Target, the Mu-like prophage protein gp16 from Campylobacter: MTKTDIEALKKDYIKLIQTLKTSKFPDDDSRYMYMQANFGKTSLKDMNIDELRTMLDFLGGRLWHRKKKNPNEKATKKQIIMMGEIWKEVARNKTGLALRNFVARVCKRSAPLHLEYLNKEEASTVIIALRRWKNAEQQRDI

Starting binder, a 64-residue minibinder: SVAELAKYLTEEDLEAIRQELRDYRARFPDATPEEIEAFLRLAMYIYIIESRFRRRLRRRRRRQ

In silico complex, binder last:
């Protein structure tokens, strides 16, 4: 592959991600948190082809568990804290059972006993859902 | 639309996408028609982009 061919492919992936970001992320902070946690980057232009494709697969719900080279990479402390903080803010029923049921619905699998056992993509998915819930509650009162 | 995007894909790509759809529906049995369409559109866009890239790469190799 030449440098020019790689840059053209990256531009195509970035363009597609840009068309999806508004519908797939409830806000810019959710996108930045996802990118920082999963790739250590905040600009799409800094991401390599594999990272951009991984992000596309995540946004599409296609292959986020099956194609990741390191699927056991655990959620960061920041992600765990954020999940807990938003949960306390939006949930009426704050029990551990209710939280596990929410996580199971969002991740489409049995929830782990503790949030620390989620991987980075799962934690990103939960945070996105929680921020979407929070944003909807704020707009509902206007 | 899904139908319009399908015109840019080979039968091999379409079969791969059908398999991905089967996997998606198994994971998300309650997916709405709108969610299924969004999944298909994204899968098709990715296959189109990668197919164009592979064709461009082969043409450059043959010319050099």

The site lay mainly on target helices. The binder's third helix ran along a largely nonpolar surface including the target's L9, Y13, L16, L20 and L56, bordered by the charged D5, D12, R53 and R62. Its second helix and an adjoining loop reached the target's R62, R66 and K108. All structures and binding effects described here were a prediction model's estimates, presumably reasonable but never measured.

## Candidate 1: R60L

Set against the starting binder, the R60L variant was predicted to bind indistinguishably. Leucine gave up a third-helix salt bridge to the target's D5, while the binder's R56 settled against the target's M1. The bridge seemed dispensable, but the edit was not kept.

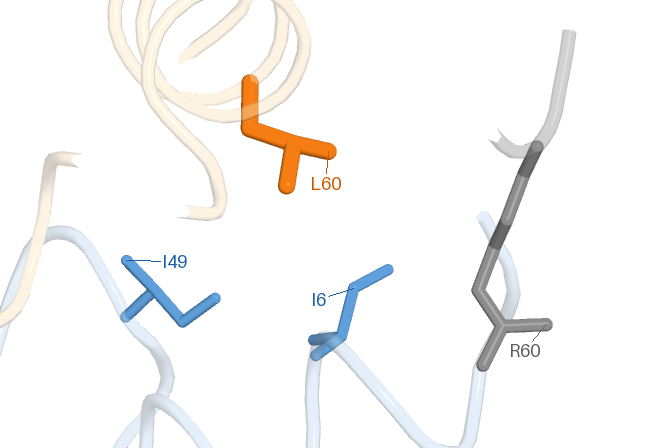
R60L near the target's I6 and I49, with the old binder laid onto the new pose, the old side chain gray, the new orange and target residues blue. The close-ups each come from a single predicted structure, whose polar contacts are dashed; a bond that most other predictions lack is treated as absent in the text.

## Candidate 2: E50K

E50K brought a large loss of predicted affinity. In the third helix, E50 had hydrogen-bonded to the target's Y13 and formed a salt bridge with its R53. The variant could not be placed reliably, plausibly because lysine turned that attraction into repulsion.

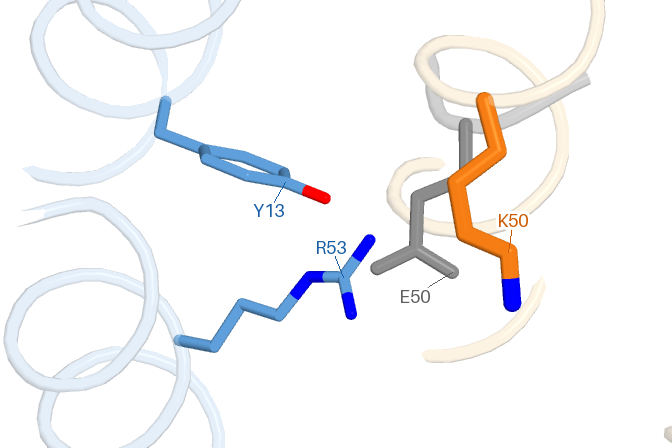
E50K with the target's Y13 and R53.

## Candidate 3: D23E, I46T, F53H

Introducing D23E, I46T and F53H gave much looser modelled binding, with no dependable pose. D23, in the second helix, had paired with the target's R66. In the third, I46 had rested on the target's R53, L56 and R62, and F53 on its M1, D5 and L9. Making both hydrophobic residues more polar may have been costly, though the edits could not be separated.

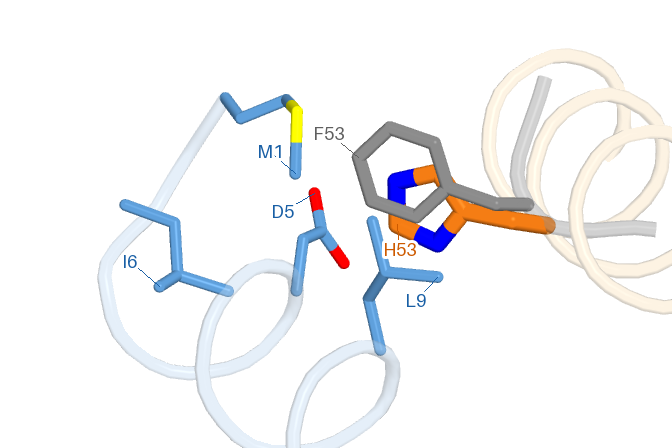
F53H with the target's M1, D5, I6 and L9.

## Candidate 4: F39Y, I46E, F53L

With F39Y, I46E and F53L in place, predicted binding fell sharply and the pose became uncertain. F39, in the third helix, had lain against the target's R62. Burying a carboxylate beside the target's L56 was one possible cause, but the added hydroxyl at 39 or the lost ring at 53 could also have contributed.

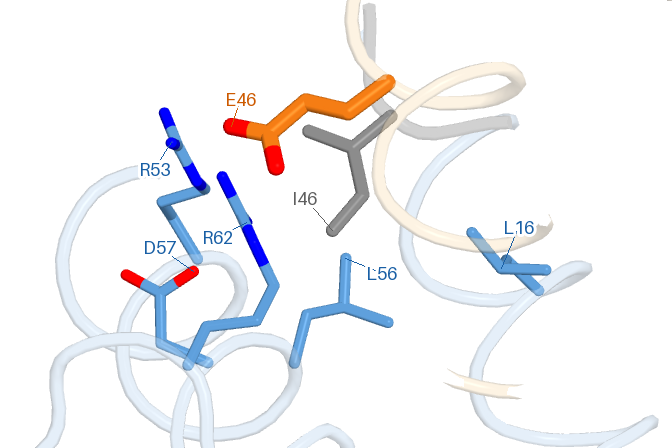
I46E laid onto the earlier pose, with the target's L16, R53, L56, D57 and R62.

## Candidate 5: F28K

F28K was expected to weaken the complex. The loop phenylalanine had leaned on the target's K108, whereas lysine found no lasting partner, perhaps because the like charges kept apart.

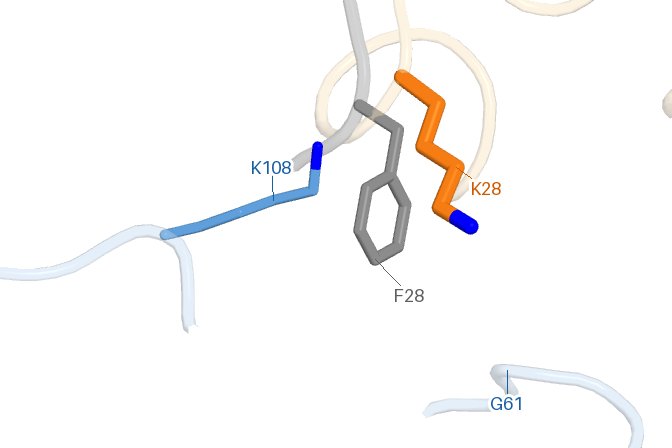
F28K with the target's G61 and K108.

## Candidate 6: L42A, I46Y, R56H

The model suggested that L42A, I46Y and R56H, all in the third helix, severely hindered recognition. L42 had covered the target's L16 and L20, while R56 only grazed its D5 and A8. No trustworthy pose emerged; alanine may have left a cavity, or tyrosine crowded the space isoleucine had filled.

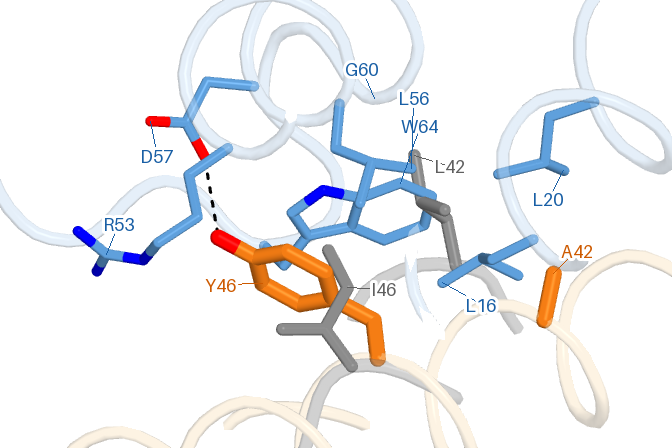
I46Y and L42A with the target's L16, L20, R53, L56, D57, G60 and W64.

## Candidate 7: R52K

The R52K variant matched the working design, still the starting binder, in predicted binding. Lysine preserved the third-helix salt bridge to the target's D12, suggesting that either positive side chain served. New contacts elsewhere, with the target's W64 and H65, brought no evident advantage, and R52 stayed.

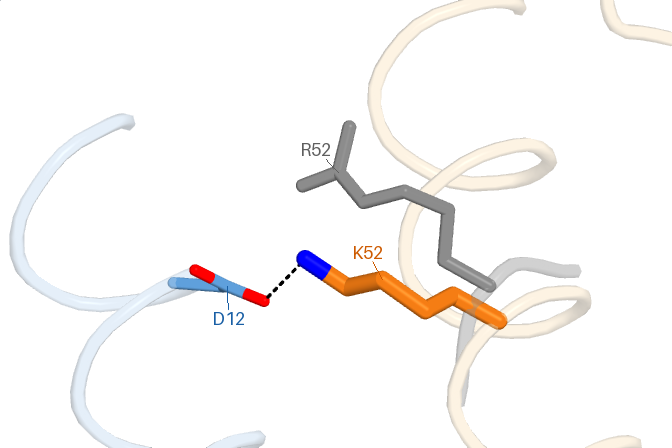
R52K with the target's D12.

## Candidate 8: A43V

A43V produced a gain in predicted affinity. Alanine, in the third helix, had hardly reached the target's R62; valine packed against it, probably using the nonpolar stretch of the arginine side chain. The binder's I46 lost touch with R62, while its D23 and R27 met the target's W64. This became the working design.

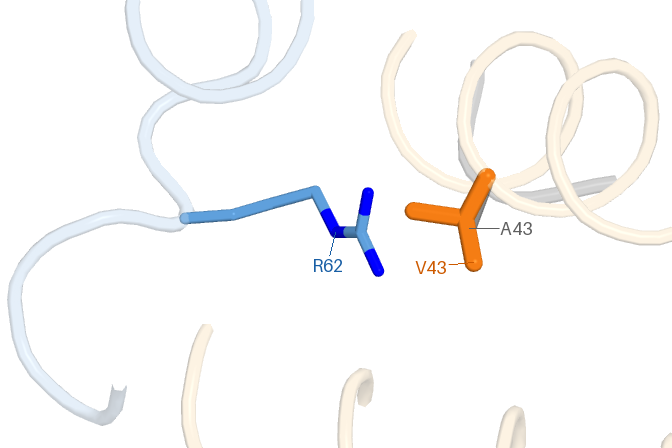
A43V with the target's R62.

## Candidate 9: F28N

Introducing F28N left modelled binding steady. Asparagine replaced packing on the target's K108 with a hydrogen bond, and the binder's R27 gained hydrogen bonds to the target's G61 and K108. Unlike lysine earlier, a neutral polar residue apparently compensated for the lost ring. The working design kept F28.

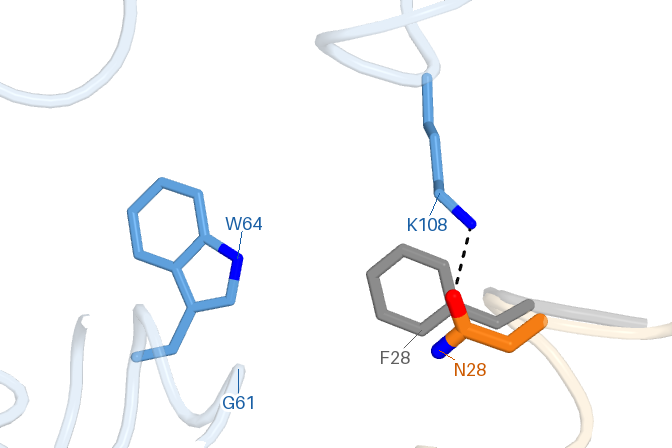
F28N with the target's G61, W64 and K108.

## Candidate 10: R41A

With R41A in place, predicted binding fell. Neither residue at this third-helix position made persistent contact with the target, so the interface did not explain the loss.

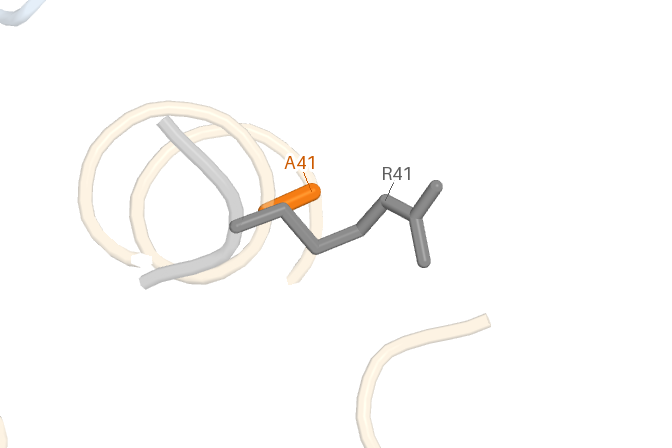
R41A, with no target residue close enough to draw.

## Candidate 11: E20D, F28Q, I49L

E20D, F28Q and I49L together were expected to weaken the complex greatly. E20, in the second helix, had paired with the target's R62, F28 had touched its K108, and I49, in the third helix, had sat on its D12 and Y13. No reliable pose remained. A shorter acid or differently branched hydrophobe might have spoiled the fit, but no edit was isolated.

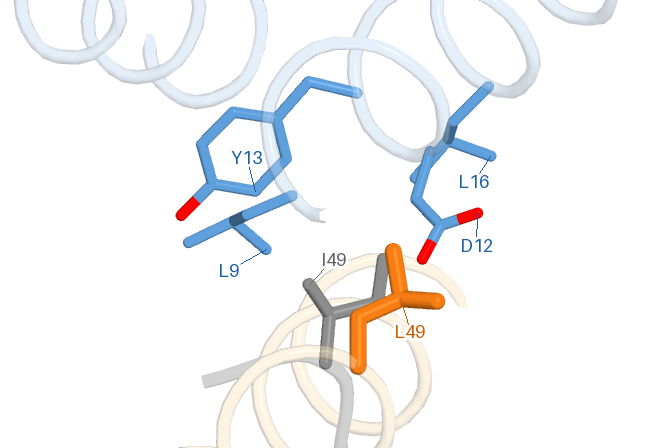
I49L with the target's L9, D12, Y13 and L16.

## Candidate 12: Y45L, I49V, E50P

The model indicated that Y45L, I49V and E50P badly impaired recognition, leaving the pose unresolved. Y45 had rested on the target's L16, and valine shortened the side chain facing its D12 and Y13. Proline was a likely culprit, since it removed the carboxylate serving the target's Y13 and R53 and tends to break helices.

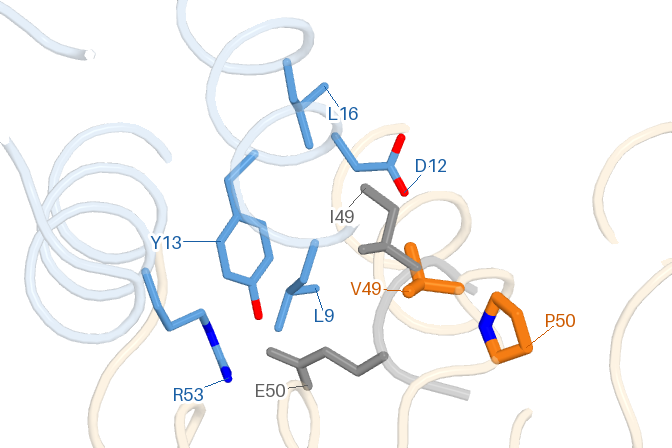
I49V and E50P laid onto the earlier pose, with the target's L9, D12, Y13, L16 and R53.

## Candidate 13: E20R, D23N, Y47F

Against the working design, the E20R, D23N, Y47F variant was far inferior in predicted binding. D23 had touched the target's W64, and Y47, in the third helix, had only brushed its R62. Without a credible pose the cause stayed uncertain, although E20R would have replaced a salt bridge to R62 with like charges.

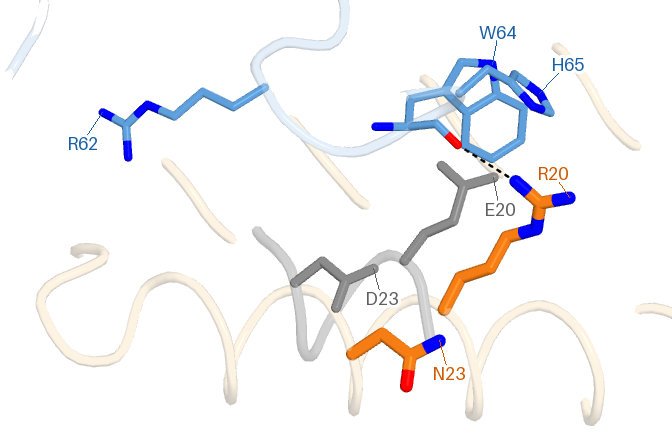
E20R and D23N with the target's R62, W64 and H65.

## Candidate 14: A38L, L42V, Y45G

A38L, L42V and Y45G yielded a gain in predicted affinity. Along the third helix, A38 had made no steady contact, but leucine reached the target's L20, S23, K24 and L59. V42 left the target's L16 while holding L20 and adding L56, L59 and G60; glycine at 45 largely released L16. The binder's R41 now met the target's L20, and F28 its W64, although E50 no longer packed against Y13. Broader nonpolar coverage plausibly outweighed the losses, but credit belonged to the set, which entered the working design.

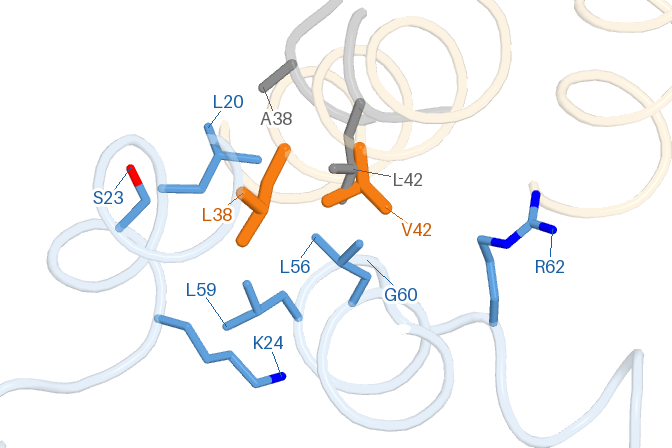
L42V and A38L with the target's L20, S23, K24, L56, L59, G60 and R62.

## Candidate 15: D23L

Introducing D23L left computed binding about the same. Aspartate and leucine alike only skimmed the target's W64, so added hydrophobicity apparently had little to act on. The edit was set aside.

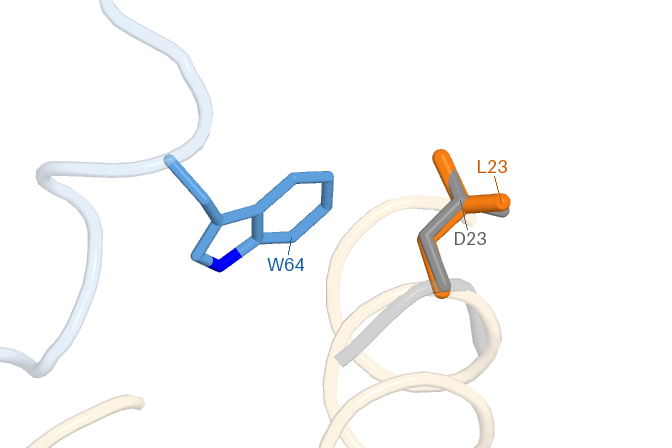
D23L with the target's W64.

## Candidate 16: F53N

With F53N in place, predicted binding dropped. The ring had covered the target's M1, D5 and L9, whereas asparagine held no stable contact and the binder adopted a different pose. This suggested that a large nonpolar residue anchored this end of the helix.

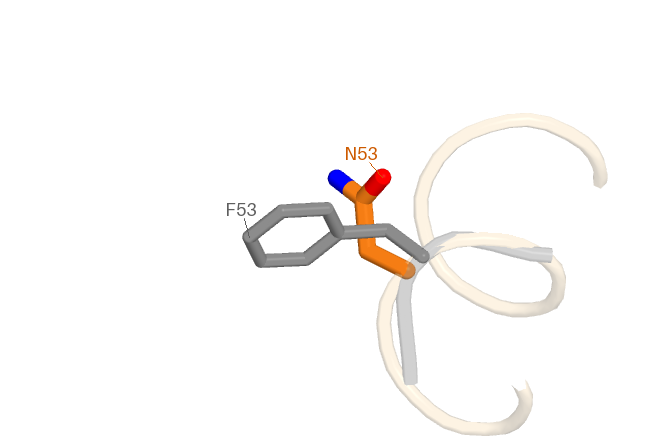
F53N, with the old binder laid onto the new pose and no target residue close enough to draw.

## Candidate 17: E35H, F39Y, I49F

E35H, F39Y and I49F, all in the third helix, were expected to weaken the complex. The pose changed: H35 traded a salt bridge with the target's K108 for contact with T19, and Y39 left the target's R62 for W64 and a hydrogen bond to the L63 backbone. F49 abandoned the target's D12, Y13 and L16 for the target's own I49. The bulkier ring may not have fitted, but its effect was not separable.

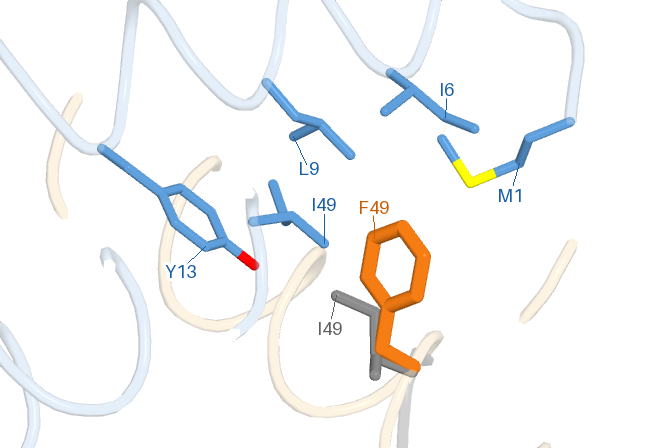
I49F with the target's M1, I6, L9, Y13 and I49, the old binder laid onto the new pose.

## What the predictions favored

The best design was candidate 14, carrying A38L, L42V, A43V and Y45G. It was predicted to bind far better than the start, with a confidently modelled interface.

Final binder: SVAELAKYLTEEDLEAIRQELRDYRARFPDATPEEIELFLRVVMGIYIIESRFRRRLRRRRRRQ

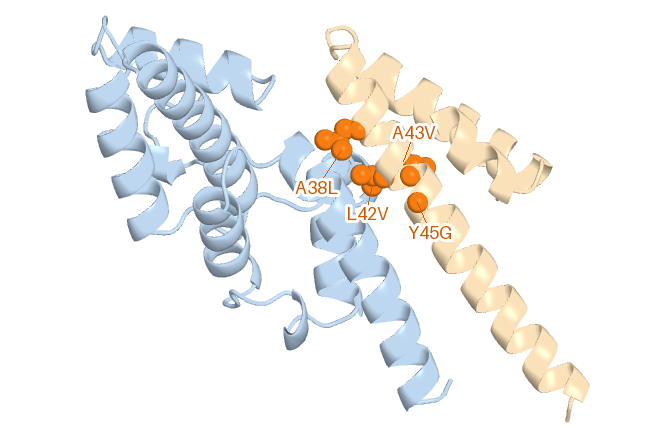
The final complex, with the target pale blue, the binder pale orange and side chains differing from the start as orange spheres.

The predictions favored a continuous hydrophobic face on the binder's third helix. Aliphatic L38 and V42 covered the target's L20 and L59, I46 met L56, I49 met Y13 and L16, and aromatic F53 covered M1 and L9. Valine did better than alanine at 43, against the target's R62, which F39 also touched. The evidence at 38, 39, 42, 46 and 49 came only from combined edits.

Around this face, the model preferred an acid at 50 for the target's Y13 and R53 and, less certainly, acids at 20 and 35 for its R62 and K108. Arginine at 41 was worth keeping, for unclear reasons. Binder positions 23 and 60 tolerated leucine, 52 lysine, and 28 asparagine. The predictions argued against lysine at 28 or 50, facing the target's positive charges, and against a small polar residue at 53. Replacing either isoleucine, at 46 or 49, also looked risky, since every combination that did so lowered predicted binding.